The target is a TIGR02301 family protein from a Hyphomicrobiales bacterium.

Target sequence: MKVRSLWLASLLLGAALSLPATVSSAQLVEKSYGDRLLRLAEILGAIHHLRDICGANEGQLWREKMLEMLEAEAPPGQFRARLIAAFNNGFRGYRRTYSSCTASAKTAENRFLTEGSELATGLTDTLAASLAEAEDEGGSSAQ

Starting binder sequence: MSERERLMRALVVYGLLALELASLGDDDDSGRERAFDERLAYMMANDPAFRRRYDEVMRRRRRR

Predicted structure:
Amino acid sequence: MKVRSLWLASLLLGAALSLPATVSSAQLVEKSYGDRLLRLAEILGAIHHLRDICGANEGQLWREKMLEMLEAEAPPGQFRARLIAAFNNGFRGYRRTYSSCTASAKTAENRFLTEGSELATGLTDTLAASLAEAEDEGGSSAQ
Amino acid sequence: MSERERLMRALVVYGLLALELASLGDDDDSGRERAFDERLAYMMANDPAFRRRYDEVMRRRRRR
Repeated sequence: MKVRSLWLASLLLGAALSLPATVSSAQLVEKSYGDRLLRLAEILGAIHHLRDICGANEGQLWREKMLEMLEAEAPPGQFRARLIAAFNNGFRGYRRTYSSCTASAKTAENRFLTEGSELATGLTDTLAASLAEAEDEGGSSAQ
Repeated sequence: MSERERLMRALVVYGLLALELASLGDDDDSGRERAFDERLAYMMANDPAFRRRYDEVMRRRRRR
């Protein structure tokens, strides 16, 4: 007269659902809006240097474009600092690599102009979609 | 609303930046440029607040 089977309730059943659902990080590398801004800021910094060494004579044009970006986004102080750092990192990184207007410097410039244009276009697409959504909600109440 | 106005200002800034970067490169992707011009023209014609933001941005660019 002994209750020996208190624990055949076997506890060992819960192991069937150990799926690593978090492994799709490569598919989740769709750049966030903030990451796209950081890359664009870096590109503006690189362009600032590369065009300067190739005689574009633009003064502070690209810093002014960076300031317009910051004004439009009005980012909180920590993210604002990250955007400025990204611009400076792009500028310093390419100043170290390219000191004169060589063929490779012009190639790098053209590549960054293209990537920057694609990033800016993608940002406008995202913003236009957000505006259309906001106008649809506001428009239905304004009628 | 500051949110709608912020989105519009950002749209203008990045749209102009996209055009400016494309015009400086050897890239001839006219389809992307034409799509931006059409979108800009639509917003200019149909949204007075957007038009004011565009004019403000363009005035700042002339003050270097």

All structures and effects described here are computed predictions, and no binding has been measured.

## Variant 1: M8N/A10K

M8N/A10K is predicted to be neutral relative to the starting binder, which remains the template, the design on which mutations are made. Binder Lys10 reaches further than alanine, packing against target Ala72, Glu73 and Leu127 and forming a salt bridge with Glu73. Meanwhile, Asn8 gives up most of methionine's contact with target Leu131, so a gain and a loss may cancel.

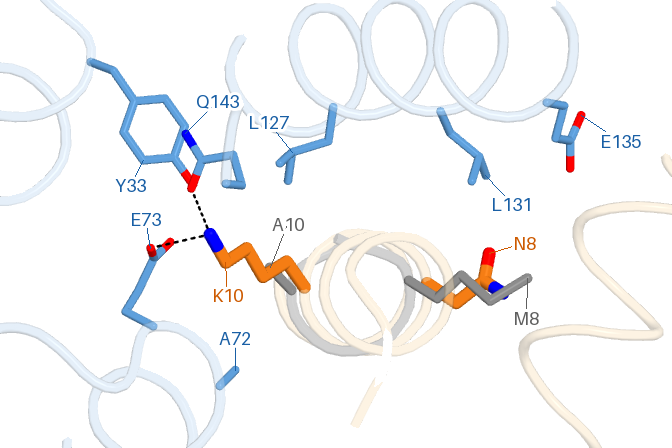
A10K and M8N near target Glu73, Leu127 and Leu131, with old side chains gray, new ones orange and target residues blue. These views use one predicted model apiece and draw its polar contacts as dashes; some don't hold up in repeat predictions, and the text doesn't count them.

## Variant 2: R4E/R9I

Predicted affinity is lower with R4E/R9I. Binder Arg4 pairs with target Glu135, whereas the oppositely charged Glu4 pairs with target Arg51, across the site. Binder position 9 leaves target Ala72, and binder Leu24 arrives at target Leu131, suggesting that the first helix has turned end for end.

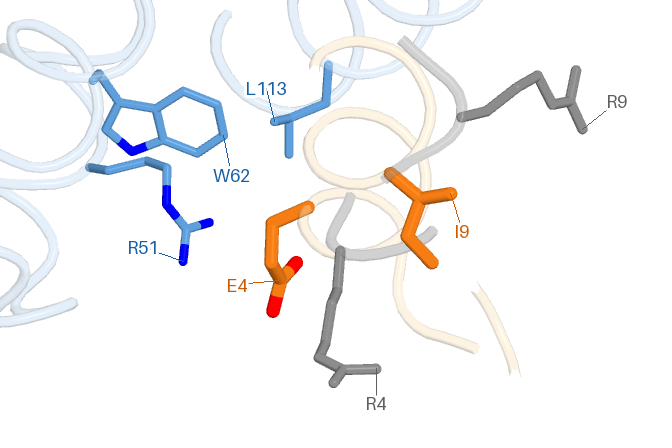
R4E/R9I with target Arg51, Trp62 and Leu113, the template overlaid on the variant's pose.

## Variant 3: S23T/G25A/F36N

S23T/G25A/F36N leaves predicted affinity about the same and is not kept. The binder shifts, and its Ala25 rests a methyl group on target Leu113, which glycine only grazes. Binder positions 23 and 36 make no lasting target contact before or after.

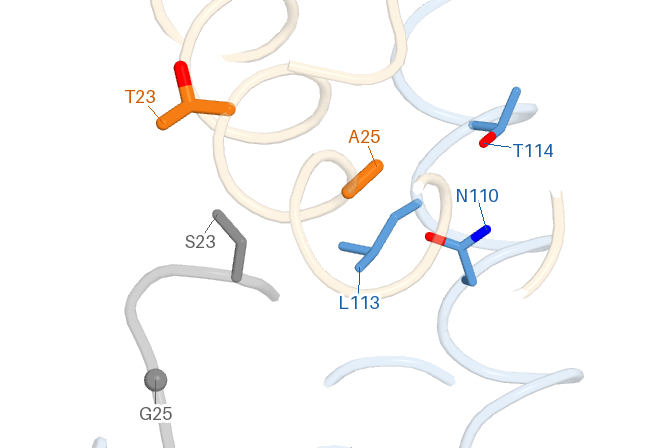
G25A and S23T with target Asn110, Leu113 and Thr114, the template overlaid on the variant's pose.

## Variant 4: R4W/A10V/Y14A

R4W/A10V/Y14A underperforms in silico. Binder Tyr14 lies among target Leu37, Leu40, Met69, Leu123 and Leu127 and hydrogen bonds to Glu73; alanine is too small to fill that space. Binder Trp4 also forfeits the salt bridge to target Glu135. New packing by Trp4 and Val10 apparently cannot repay these losses.

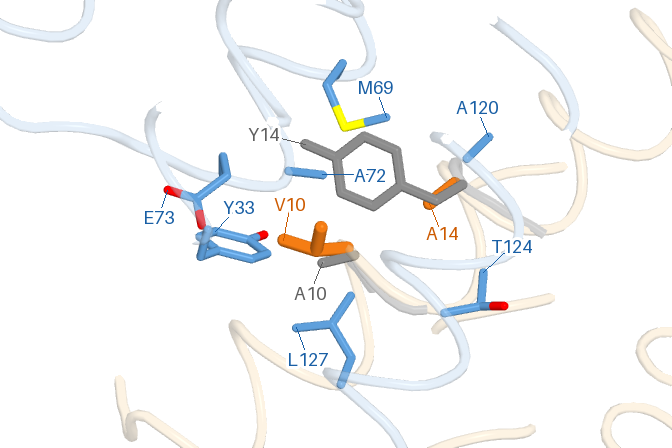
Y14A and A10V beside target Met69, Glu73 and Leu127.

## Variant 5: R9S/A22F

R9S/A22F brings a large predicted loss, and the binder cannot be placed reliably. In the template, Arg9 rests on target Ala72 and Ala22 just reaches target Ser117. Serine may surrender packing, or phenylalanine may crowd the interface, but neither effect is isolated.

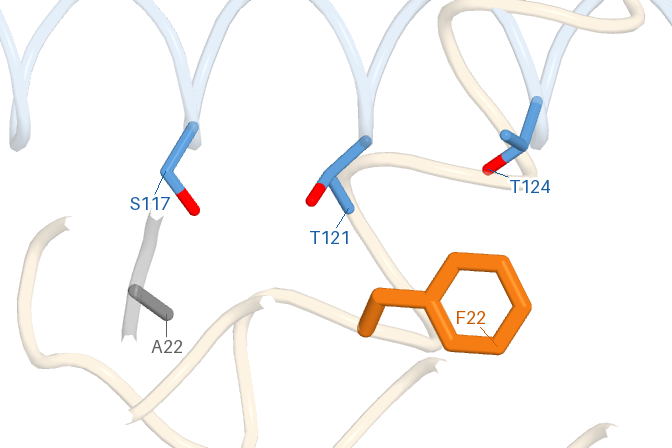
A22F overlaid on the template's pose, near target Ser117, Thr121 and Thr124.

## Variant 6: A10W/A18L/R32Y

A10W/A18L/R32Y comes out far behind in the prediction, with no dependable pose. The template's Ala18 sits against target Ala120, its backbone hydrogen bonded to target Ser117, so leucine may not fit. Binder positions 10 and 32, previously in light contact, also receive bulky rings that could contribute.

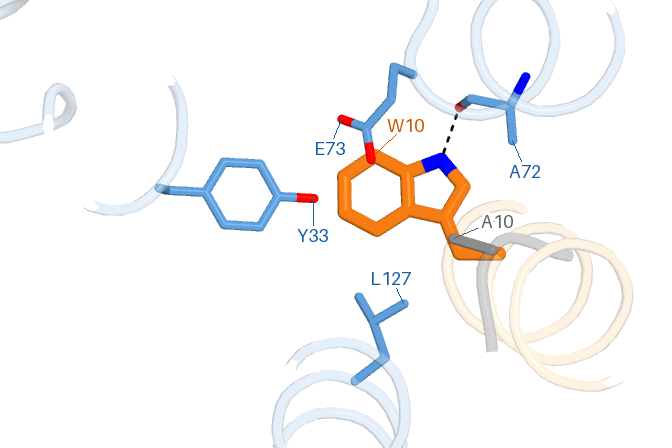
A10W beside target Tyr33, Ala72, Glu73 and Leu127.

## Variant 7: R6A/R61Q

R6A/R61Q is predicted to be strongly deleterious, leaving the binder's placement uncertain. Neutral glutamine cannot reproduce the salt bridge from binder Arg61 to target Glu68, although it removes a like charge near target Lys65. Binder Arg6 only brushes target Ala72 and Glu73. Losing both arginines plausibly weakens attraction to this acidic stretch.

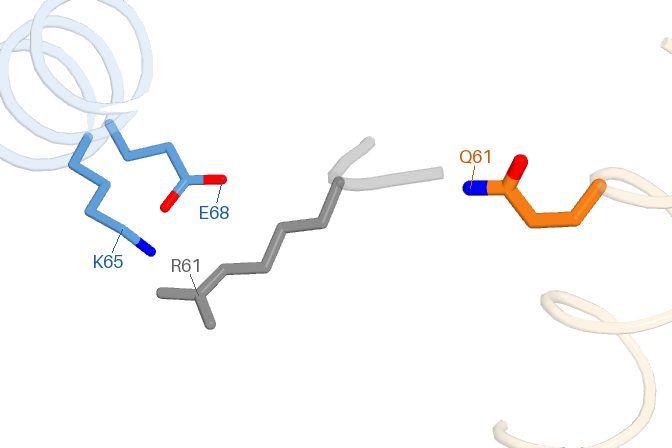
R61Q overlaid on the template's pose, with target Lys65 and Glu68.

## Variant 8: R6E/A18K

With R6E/A18K, predicted affinity falls. Binder position 18 leaves target Ser117 and Ala120 to form a salt bridge with target Glu73, while binder position 6 travels the opposite way. The binder may rearrange because lysine is too long for alanine's niche, or because Glu6 is repelled by target Glu73.

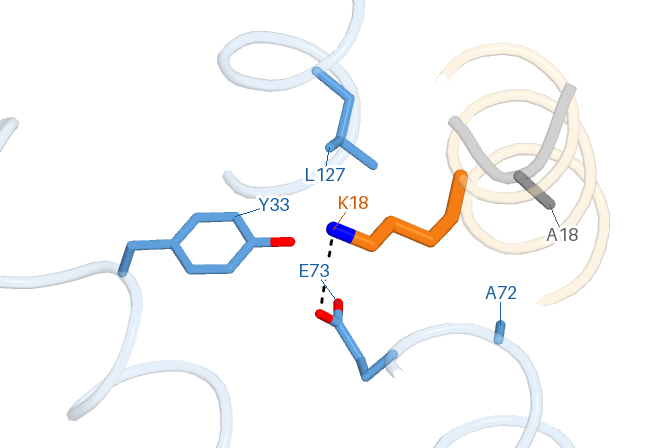
A18K with target Ala72, Glu73 and Leu127, the template overlaid on the variant's pose.

## Variant 9: R4Q/R9E/A18M

Predicted affinity is far lower for R4Q/R9E/A18M. No trustworthy pose emerges, so explanations must come from the template. Binder Gln4 lacks the charge to pair with target Glu135, Glu9 brings negative charge near target Glu71, and Met18 enlarges a closely fitted alanine.

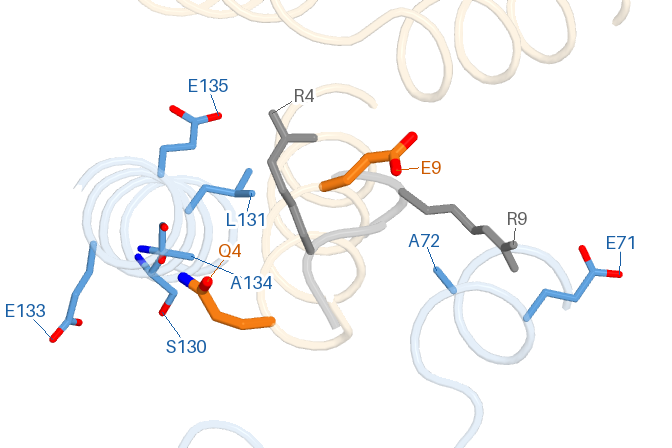
R4Q and R9E overlaid on the template's pose, near target Glu71, Ala72 and Glu135.

## Variant 10: R4F/D26N/R64Y

R4F/D26N/R64Y comes out behind in the prediction. Binder position 4 again abandons target Glu135, with phenylalanine settling against target Arg51, Leu61 and Trp62. Binder position 64 loses target Glu64, and position 26 its faint contact with target Asn110. New hydrophobic packing need not help when it accompanies a displaced binder.

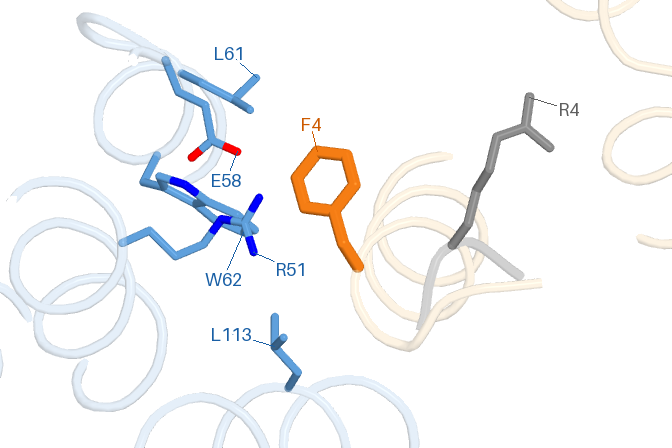
R4F with target Arg51, Leu61 and Trp62, the template overlaid on the variant's pose.

## Variant 11: R4K/R61E

R4K/R61E gives a predicted loss. Binder Lys4 keeps the positive charge but not the salt bridge to target Glu135, perhaps because it lacks arginine's reach. Binder Glu61 loses contact with target Glu68, as expected for two like charges.

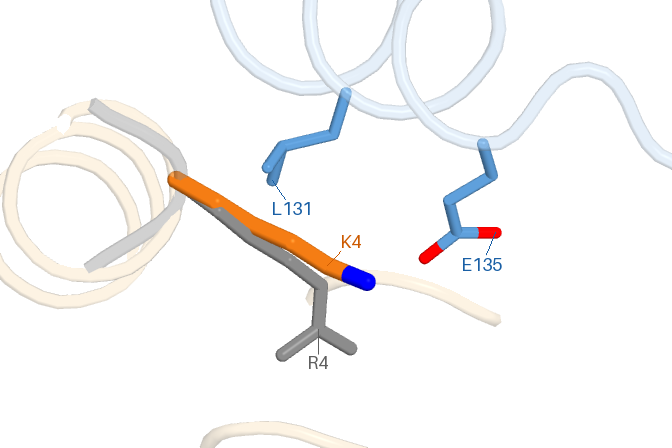
R4K beside target Leu131 and Glu135.

## Variant 12: L11Y/Y14R/L17N

L11Y/Y14R/L17N underperforms severely in silico and yields no credible arrangement. In the template, Leu11 contacts target Leu127 and Ala128, Tyr14 fills a largely hydrophobic pocket, and Leu17 meets target Leu40 and Leu44. Introducing bulk, charge and polarity together probably disrupts this nonpolar core.

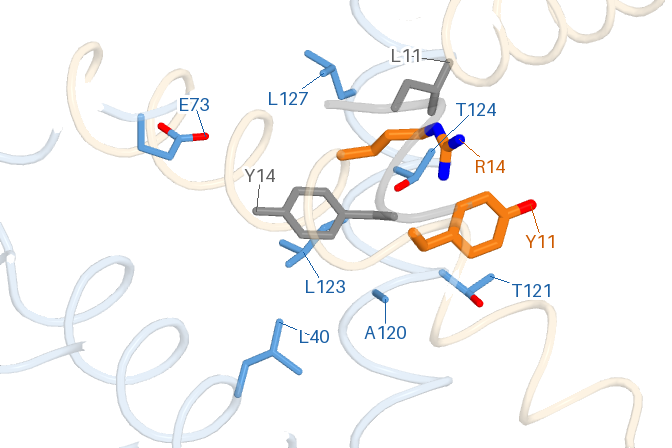
Y14R and L11Y among target Leu40, Glu73, Leu123 and Leu127.

## Variant 13: A10K/G25A/S30E

A10K/G25A/S30E comes out ahead in the prediction and becomes the template. Binder Lys10 again replaces alanine's glancing contacts with packing on target Ala72, Glu73 and Leu127 and a salt bridge to Glu73. Binder Ala25 touches the target only lightly, and Glu30 makes no stable contact. Lys10 is the likeliest contributor, now with Met8 intact, but it is never tested alone.

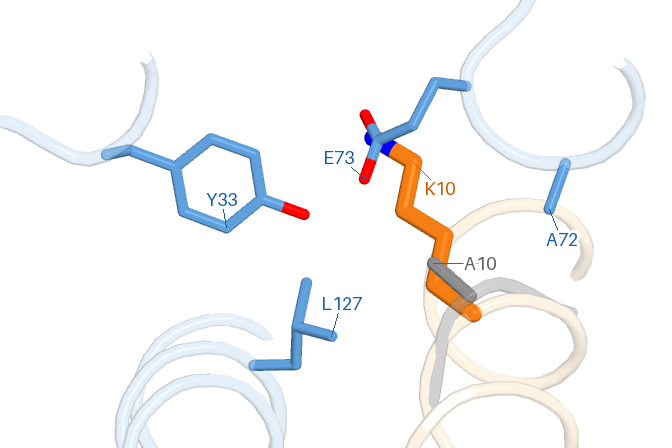
A10K with target Tyr33, Ala72, Glu73 and Leu127.

## Variant 14: R9I/R32I/F36N

R9I/R32I/F36N is predicted to be beneficial, and all three mutations carry forward. Binder Ile9 preserves contact with target Ala72, while Ile32 trades a salt bridge with target Glu118 for packing against it and Ser117. Binder Asn36 gains a hydrogen bond to target Thr121 that is absent in variant 3, suggesting that its role depends on its neighbors.

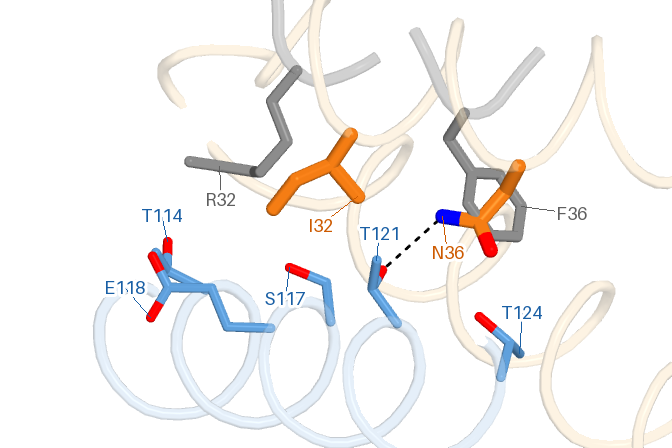
R32I and F36N near target Ser117, Glu118 and Thr121.

## Variant 15: L7F/Y14R/L17R

L7F/Y14R/L17R lowers predicted affinity and is discarded. The binder adopts a different pose, with position 7 moving from target Ser130 and Leu131 to Ala120. Binder positions 14 and 17 lose their hydrophobic partners and merely skim target Glu73, consistent with the cost of burying charged groups among leucines.

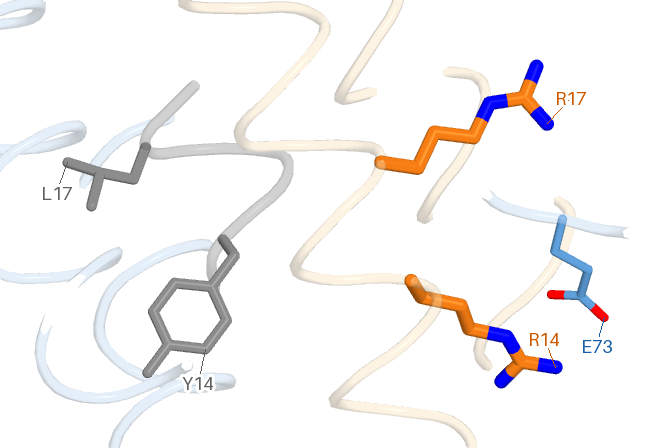
Y14R and L17R with target Glu73, the template overlaid on the variant's pose.

## Variant 16: D28A/M44V

D28A/M44V outperforms the template in silico and replaces it. Neither position holds a target contact before or after, so direct contacts do not explain the gain. The effect may be indirect: binder Tyr14 regains target Leu37, Ala18 recovers its backbone hydrogen bond to target Ser117, and binder Asp27 forms one to target Asn110.

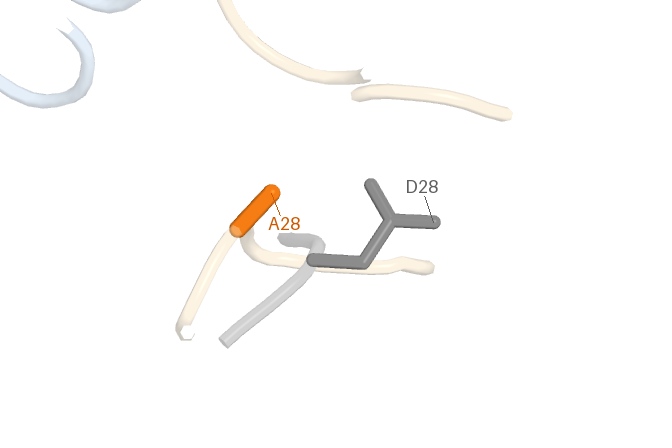
D28A in the binder, with no target residue near enough to draw.

## Variant 17: G15H/D37E

Predicted affinity is higher with G15H/D37E, which becomes the template. Binder His15 packs against target Thr124, which glycine scarcely reaches, while position 37 stays off the interface. Elsewhere, binder Leu11 gains target Leu131 and Tyr14 loses target Leu37. Filling a gap and replacing a flexible glycine within a helix could both help.

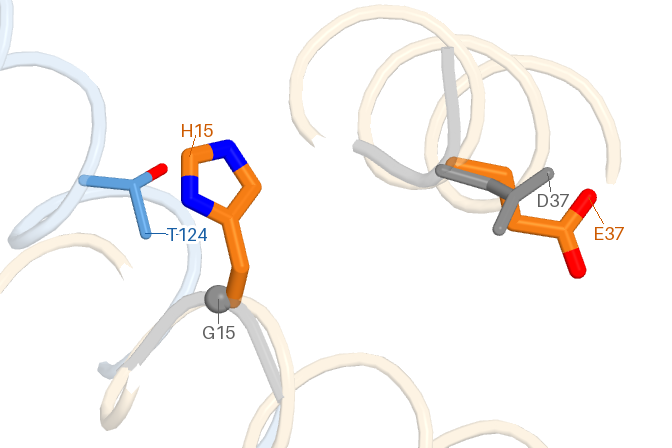
G15H and D37E with target Thr124.

## Variant 18: A22S/N36H

A22S/N36H comes out about level in the prediction, so the template stands. Binder His36 keeps the hydrogen bond to target Thr121 and adds packing, while Ser22, like alanine, hardly meets target Ser117. Contacts lost between binder Ala25 and target Leu113, and between binder Arg39 and target Thr124, may offset the addition.

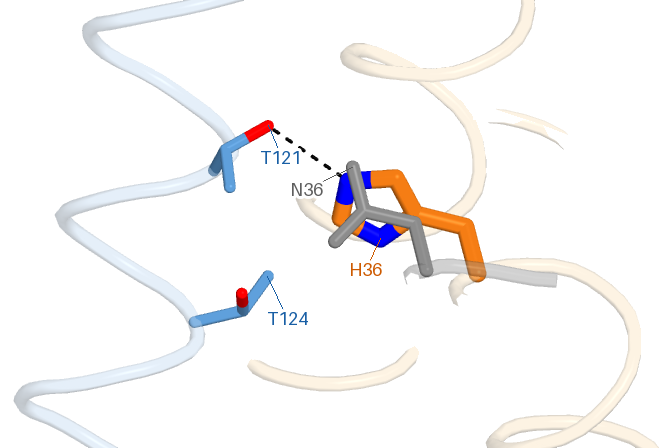
N36H beside target Thr121 and Thr124.

## The final design

The best design is variant 17, which carries R9I/A10K/G15H/G25A/D28A/S30E/R32I/F36N/D37E/M44V and comes out far ahead of the starting binder in the prediction, with a confidently modelled interface.

Final sequence: MSERERLMIKLVVYHLLALELASLADDADEGIERANEERLAYMVANDPAFRRRYDEVMRRRRRR

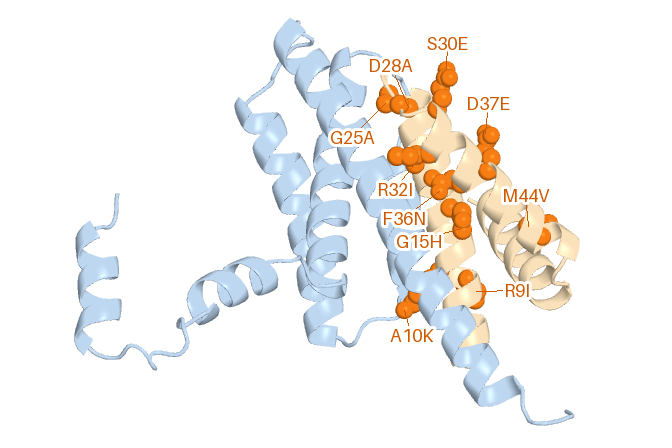
The final complex, with the target pale blue, the binder pale orange and side chains that differ from the start as orange spheres.

## What this target wants from a binder

The predictions favor a largely hydrophobic face on the binder's first helix. Tyr14 occupies the pocket formed by target Leu40, Met69, Leu123 and Leu127 while hydrogen bonding to Glu73. On one side, binder Leu7, Met8 and Leu11 cover target Leu131; on the other, binder Leu17, Leu21 and Leu24 cover target Leu40, Trp62 and Leu113.

Around this core, they favor complementary charges: binder Arg4 with target Glu135, Lys10 with target Glu73, Glu20 with target Lys65, Arg39 with target Asp125, and Arg60, Arg61 and Arg64 with target Glu68 and Glu71. Binder His15, Ile32 and Asn36 add packing and a hydrogen bond along target Thr121 and Thr124, although each arrives alongside other mutations.

The predictions disfavor variants that shrink binder Tyr14, put charged or polar residues in place of Tyr14 and Leu17, enlarge Ala18, or replace Arg4 or Arg61. Since none of these changes is tested alone, each is a recurring pattern rather than an isolated effect.